# Nanobody mutations against a Cyanobium histidine phosphatase family protein

The target was a histidine phosphatase family protein from Cyanobium, possibly a single domain of it.

Target sequence: MASSADCIGWGMLCSACLGLMPLAPSARATPELVVLMRHGHKGPGGSNYNLSAQGFERANALASLLPQCFGRPSQIRSFYLDPISGKNARSYQTAVPLAVATGVDIAIDLASREDSFRSGRQILTDPSVAGGRVMLFWEHRRLPQLAAGLGWPAMAPIADDDFDQLVVLRYRPSLMQPEVRTYSQAQLLDGQQRCEPLLEPGRQPRS

The binder was a nanobody of 113 residues, numbered sequentially along the chain rather than by an antibody convention.

Starting design: QVQLQESGGGLVQPGGSLRLSCAASGTTISISSLGWYRQAPGKERELVASIFSDGIIFYAESVEGRFTISRDNVKNTLYLQMNSLKPEDTAMYYCRDFKKDSWGQGTQVTVSS

In silico complex, binder last:
């Protein structure tokens, strides 16, 4: 008992003080970066859910551009599509050339049709995306909701005829609010705009 | 069905204060992720402040230190306390529920001498 009392005296190490210390913040499963964009250009006609030839040509060009600018994705995710009718297929179709070029499978986000906000929150808290590069191909009316879930509620709506925006969100460890940079797909492809050096560690920025 | 209604706007002199309220029905503010936005004439709507369901708060740089976002769980109301108001704060102010993508009708804030 004397030893216990001495430990208590010494353990006024204020184990009580240690016990009163704030809990350490829990580690967050944030990605290194998220690339988000609308699907490519639409095909003609009312019942056709496919990309136009222009949209598919753009998707093929992006398959080289995206890994060169932002690194190889660890995950590719597509907005929901209807497995029977193909409705909303354009987001998936836009991702296909990148998936083929990188060997990374496309995951269809089943919740995104109803709740793209939850889609964004899930990406920030999913251990499988921690420290990774996630590329998201989405329907434009749901992008502001997705962005809010990703910690960027400031995203403005995308105009119905705008297929050109490409947004990169970069996260500091354990912070859910990203740094945001917006690019023009056309200007990146033409070389009129350069990718900024927020690429993976050790990768040289283009000169 | 989420319904949001803003109030508390008005005319105020530079340096003054206002508190905006966003009363909610159809959602529980204490566990919601919400934001305040503003739109000045001829400008795009911009985020002013946000509070996420986990308590994380963000402020636009232009208002940080002057504006405070908060929630009242009993009244189911979101607040924006605006201090040290400047003429450039003149705008229509809106609240938004991020998950439902629901907006209020707005309340006008006018800061002029």

The site on the target combined helical residues (Phe117, Arg118, Arg121, Pro144, Gln145 and Ala148) with loop residues (Arg28, Asp115, Gly151, Pro153, Ala154, Met176 and Gln177). Each variant carried one mutation in the nanobody and was compared with the incumbent, the best design up to that point. All structures and outcomes were computational predictions, not assay measurements.

## 1. Ile56Met

The first variant carried Ile56Met, which was predicted to hurt binding severely. In the starting design, Ile56 of CDR2 rested against the target's Met176. Methionine is also hydrophobic, but it is longer, unbranched and more flexible, and the variant could not be placed reliably on the target. The compact shape of isoleucine may have mattered as much as its hydrophobicity.

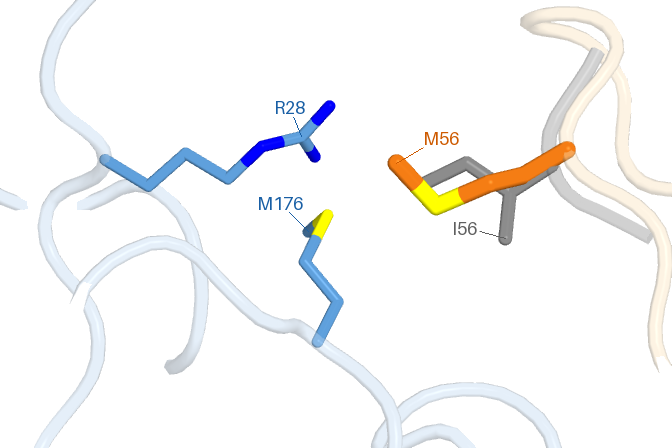
Ile56Met near the target's Arg28 and Met176, overlaid on the incumbent's pose, with the old side chain gray, the new one orange and target residues blue. Only one of the repeated predictions is pictured each time, with dashes for its possible hydrogen bonds; the description keeps to bonds found in a majority of the models.

## 2. Lys99Asn

When Lys99Asn was introduced, the prediction was a large impairment. Lys99, in CDR3, had lain against the target's Asp115 and Phe117, forming a salt bridge with Asp115 and a hydrogen bond from its own backbone to Gln145. With asparagine, no dependable binding arrangement emerged. A short, neutral side chain cannot form the salt bridge, which probably contributed to the loss.

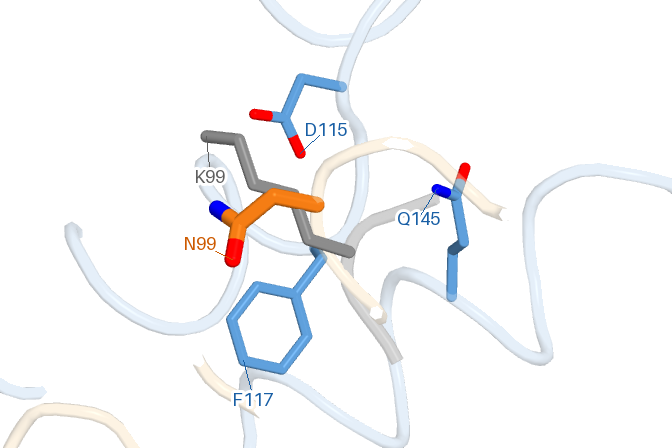
Lys99Asn with the target's Asp115, Phe117 and Gln145.

## 3. Ser50Phe

Upon the Ser50Phe mutation, the complex was predicted to form far less readily. Ser50, in CDR2, had only grazed the target's Pro153, and the variant's position on the target was uncertain. The nanobody's Leu47, Phe52 and Phe98 already packed around that proline, so there may have been no room for another ring.

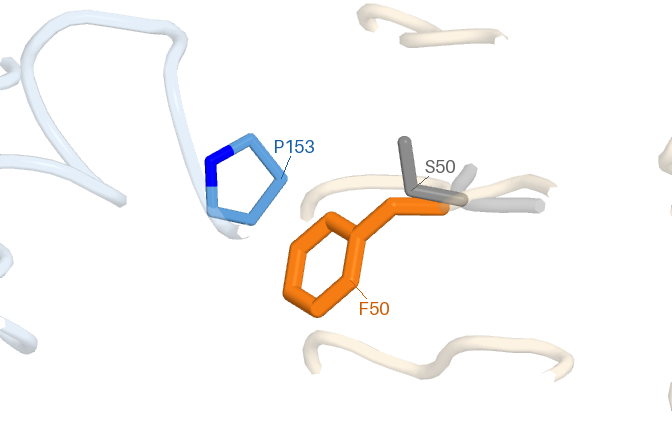
Ser50Phe beside the target's Pro153.

## 4. Asp54Glu

The next mutation, Asp54Glu, was predicted to help binding. Asp54 of CDR2 had formed salt bridges with the target's Arg28 and Arg121, whereas Glu54 retained only the one with Arg121. The contacts alone therefore did not explain the gain, although the extra methylene may have let the carboxylate meet Arg121 with less strain. This variant became the incumbent, and Glu54 was carried forward.

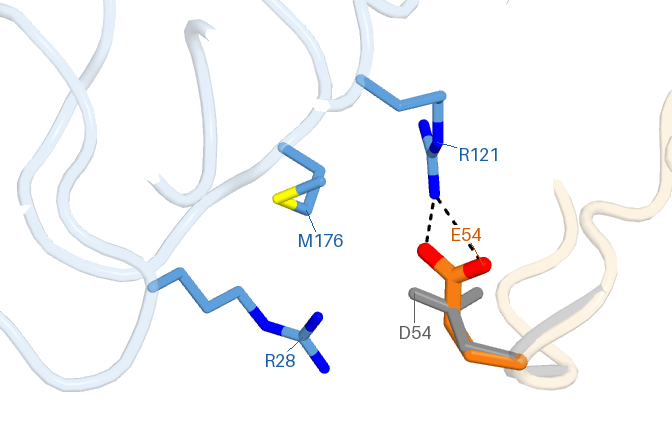
Asp54Glu with the target's Arg28, Arg121 and Met176.

## 5. Glu54Val

With Glu54Val in place, the computed verdict was a severe impairment. Valine removed the carboxylate that had paired with the target's Arg121, and no convincing complex was obtained. A small hydrocarbon side chain offers nothing to balance a neighbouring positive charge, which was a likely cause.

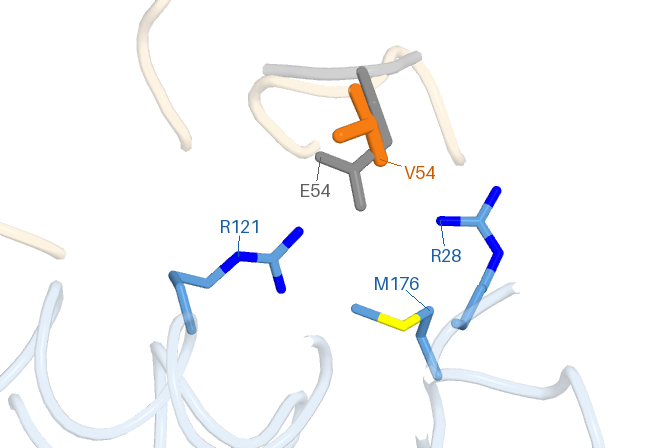
Glu54Val overlaid on the incumbent's pose, near the target's Arg28, Arg121 and Met176.

## 6. Phe98Ile

After Phe98Ile, the modelled complex formed much less readily. Phe98, in CDR3, had packed against a nonpolar patch made of the target's Phe117, Ala148 and Pro153. The isoleucine variant had no well-defined placement. Its smaller, branched side chain presumably could not cover these residues as a flat aromatic ring did.

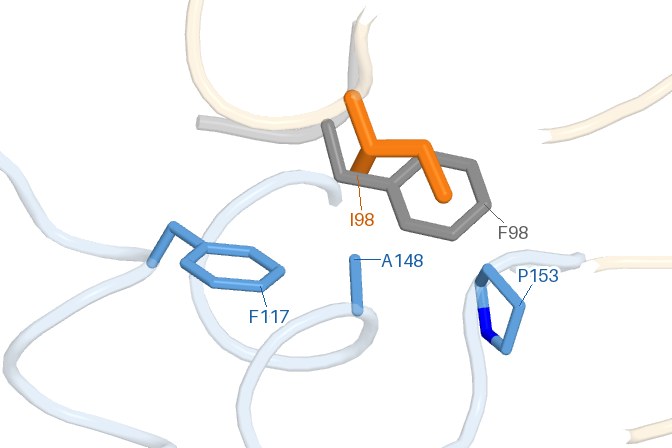
Phe98Ile with the target's Phe117, Ala148 and Pro153.

## 7. Ser50Met

This variant carried Ser50Met, which was expected to hurt binding greatly. The light touch of serine on the target's Pro153 gave way to an unresolved binding arrangement. Since flexible methionine fared poorly just as rigid phenylalanine had, added bulk was a plausible common cause, though both mutations also removed the serine hydroxyl.

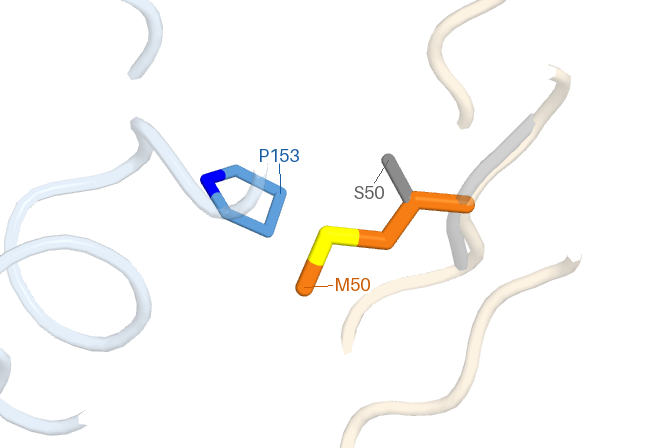
Ser50Met overlaid on the incumbent's pose, beside the target's Pro153.

## 8. Asp101Gln

Introducing Asp101Gln led to a large predicted impairment. Asp101 of CDR3 had rested against the target's Gln145, and glutamine kept that contact. The difference appeared elsewhere, as the nanobody's Arg96 lost its hydrogen bond to the backbone of the target's Pro153. The aspartate's negative charge may have helped to position Arg96 or to shape the loop, a role that a neutral amide might not fill.

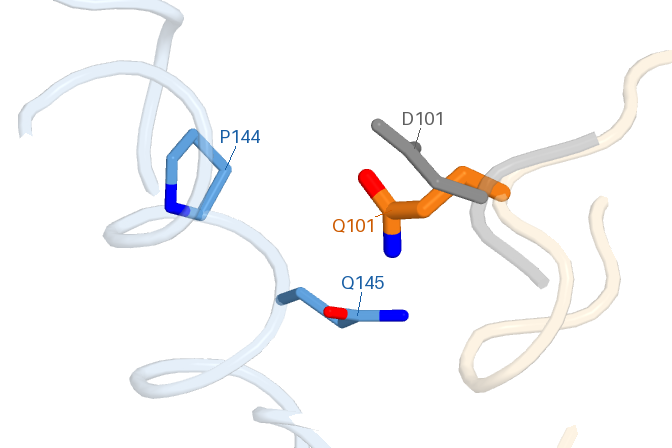
Asp101Gln with the target's Pro144 and Gln145.

## 9. Glu54Leu

Upon Glu54Leu, complex formation was predicted to be far less favorable. Leucine is closer to glutamate in size than valine is, but it likewise cannot form a salt bridge with the target's Arg121, and the variant could not be positioned with confidence. Together, the mutations at position 54 suggested that negative charge was the main requirement and length a refinement.

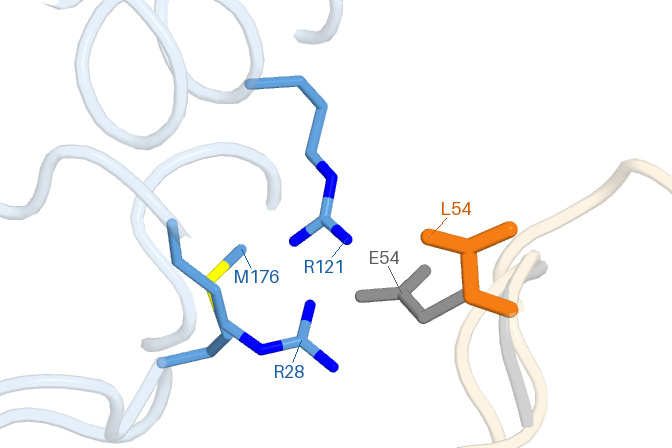
Glu54Leu overlaid on the incumbent's pose, near the target's Arg28, Arg121 and Met176.

## 10. Lys99Asn with Glu54 present

Lys99Asn was tested again, now on the incumbent carrying Glu54, and was predicted to hurt binding substantially. This time the contacts could be examined. Asn99 still packed against the target's Phe117 and kept the backbone hydrogen bond to Gln145, but the salt bridge with Asp115 was reduced to a hydrogen bond.

Neighbouring CDR3 contacts also changed. Phe98 gained a backbone hydrogen bond to the target's Gln145, while Asp101 lost contact with that residue and Arg96 lost its bond to the target's Pro153. A long, positive side chain at position 99 therefore seemed to help seat the whole loop.

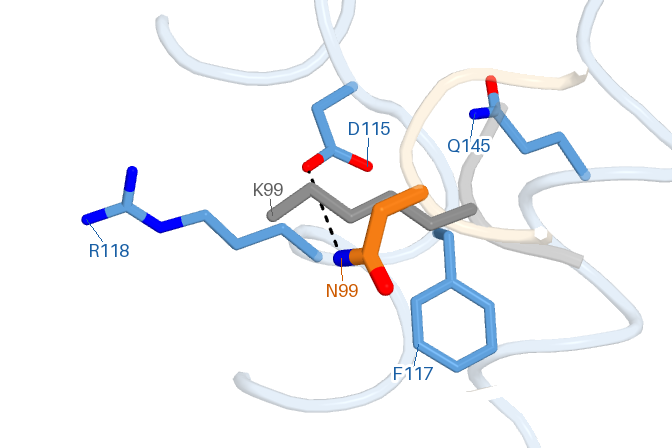
Lys99Asn with the target's Asp115, Phe117, Arg118 and Gln145.

## 11. Phe98Tyr

When Phe98Tyr was introduced, the computed result was an impairment, though a milder one than with isoleucine. Tyr98 kept the packing against the target's Phe117, Ala148 and Pro153 and added a backbone hydrogen bond to Gln145. However, three other nanobody contacts disappeared: Arg96 with the backbone of Pro153, Lys99 with Phe117, and Asp101 with Gln145. The ring apparently suited the patch, but accommodating its hydroxyl may have shifted CDR3.

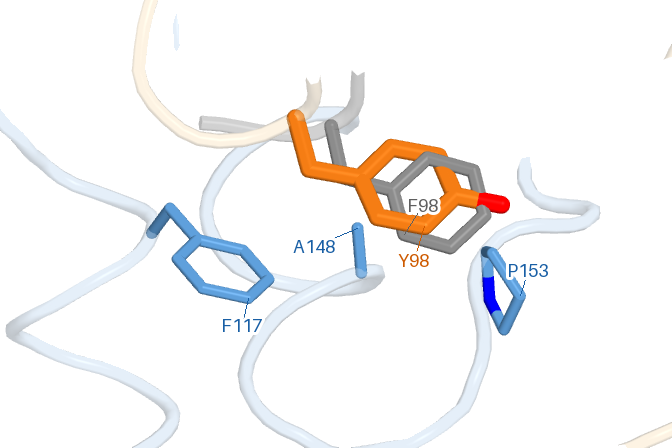
Phe98Tyr with the target's Phe117, Ala148 and Pro153.

## 12. Phe98Met

Following Phe98Met, the complex was expected to form far less readily. No reliable arrangement replaced the packing of phenylalanine against the target's Phe117, Ala148 and Pro153. Methionine is hydrophobic and adaptable but lacks a broad, rigid face. As with isoleucine, the result suggested that nonpolar character alone was insufficient here.

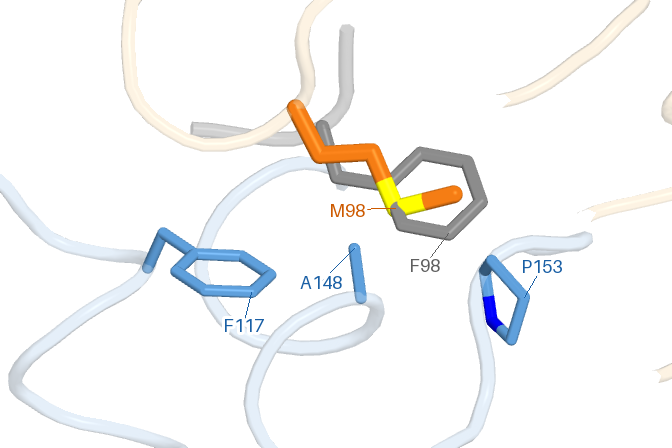
Phe98Met with the target's Phe117, Ala148 and Pro153.

## 13. Arg96His

The next variant carried Arg96His, which was predicted to hurt binding sharply. Arg96, at the start of CDR3, had formed a hydrogen bond to the backbone of the target's Pro153. With histidine, the nanobody's placement became uncertain. Histidine can donate hydrogen bonds, but it is shorter and mostly neutral, so it probably could not reproduce the interaction with the proline's carbonyl oxygen.

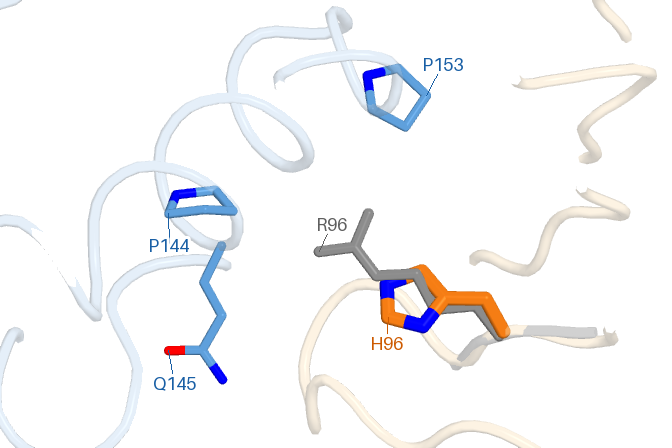
Arg96His overlaid on the incumbent's pose, near the target's Pro144, Gln145 and Pro153.

## 14. Arg96Tyr

With Arg96Tyr introduced, the prediction was a major impairment, and no trustworthy complex was obtained. Tyrosine reaches further than histidine, but it carries a single uncharged hydroxyl on a stiff ring. It may have lacked both the flexibility and the charge that suited arginine to the backbone of the target's Pro153.

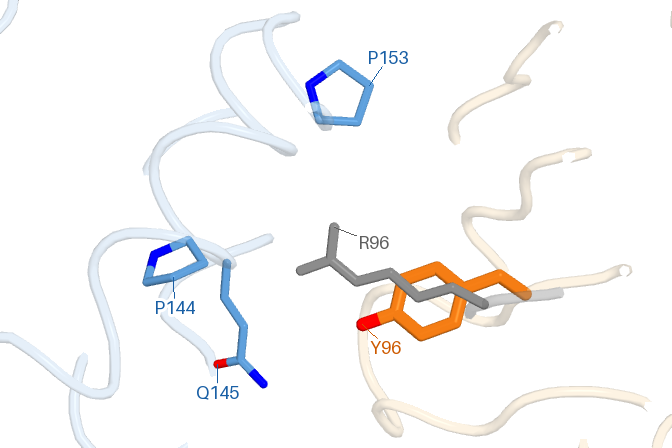
Arg96Tyr with the target's Pro144, Gln145 and Pro153.

## 15. Phe98Glu

Upon Phe98Glu, the modelled complex formed much less readily. The mutation put a carboxylate where the ring had met the target's Phe117, Ala148 and Pro153, and the variant found no clear binding position. In addition to the missing aromatic surface, burying a charge against these nonpolar residues would be expected to carry a desolvation cost.

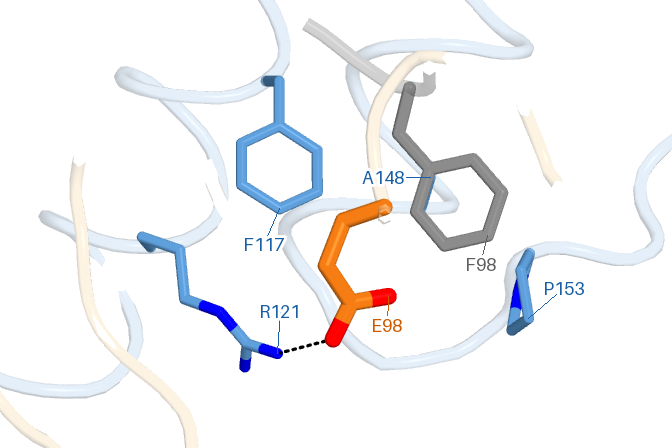
Phe98Glu with the target's Phe117, Arg121, Ala148 and Pro153.

## 16. Lys99Arg

This variant carried Lys99Arg, which was predicted to help binding. Arg99 preserved the lysine's packing against the target's Asp115 and Phe117, its salt bridge with Asp115 and its backbone hydrogen bond to Gln145. It also came close to the target's Arg118, a like charge that did not prevent the gain. No new favorable contact explained the result, but the flat guanidinium group may have paired better with the carboxylate or lain better against the aromatic ring. The variant became the incumbent, carrying both Glu54 and Arg99 forward.

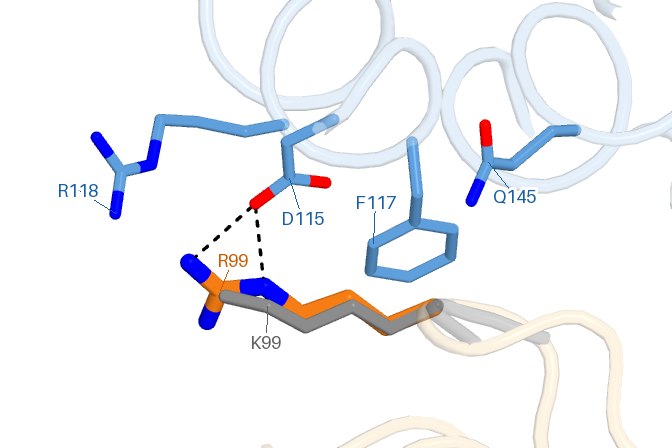
Lys99Arg with the target's Asp115, Phe117, Arg118 and Gln145.

## 17. Arg96Gly

When Arg96Gly was introduced, the computed verdict was a large impairment. Glycine removed the side chain that had bonded to the backbone of the target's Pro153, and the binding arrangement was left undetermined. Because both deleting the side chain and replacing it with rings fared poorly, the position appeared to need arginine's reach and charge.

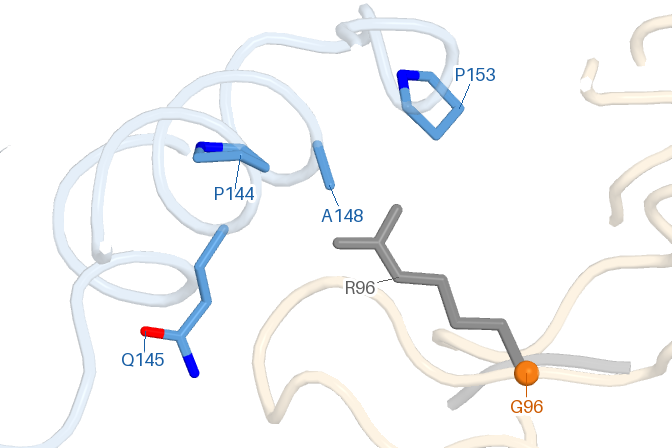
Arg96Gly overlaid on the incumbent's pose, near the target's Pro144, Gln145, Ala148 and Pro153.

## The best design and what the target favored

The best design overall was Asp54Glu/Lys99Arg. It was predicted to bind far better than the starting design, and its interface was modelled with confidence.

Final design: QVQLQESGGGLVQPGGSLRLSCAASGTTISISSLGWYRQAPGKERELVASIFSEGIIFYAESVEGRFTISRDNVKNTLYLQMNSLKPEDTAMYYCRDFRKDSWGQGTQVTVSS

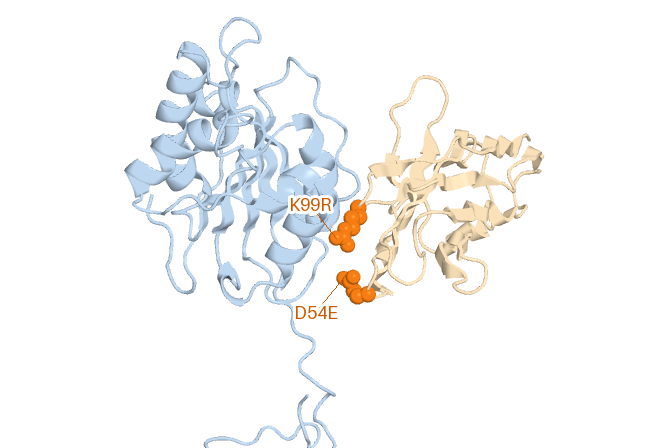
The whole final complex, with the target pale blue, the nanobody pale orange and the side chains that differ from the starting design as orange spheres.

The predictions favored a nonpolar core around the target's Phe117 and Pro153. The nanobody's Phe98 spanned both residues and Ala148, and it outperformed every replacement, with tyrosine the least damaging. Phe52 also contacted both, along with Arg121 and Gly151. Further packing came from the nanobody's Ser33 against Phe117, Leu47 against Pro153 and Ala154, and Phe58 against Gln177, while Tyr37 hydrogen-bonded to the backbone of Pro153. Of these residues only Phe98 was varied, so the best side chains at the others remained unknown.

Around this core, the predictions favored complementary charges on long side chains: glutamate at nanobody position 54 facing the target's Arg121, and arginine at position 99 facing Asp115. They also favored keeping Arg96 for its bond to the backbone of Pro153, Asp101 as its possible support, Ile56 against Met176, and the small serine at position 50.

The changes to avoid, according to the predictions, were added bulk at position 50, methionine at 56, a nonaromatic or hydroxyl-bearing side chain at 98, and loss of charge at 54, 96, 99 or 101. Both predicted gains came from keeping an existing charge and adjusting the length or shape of the side chain that carried it.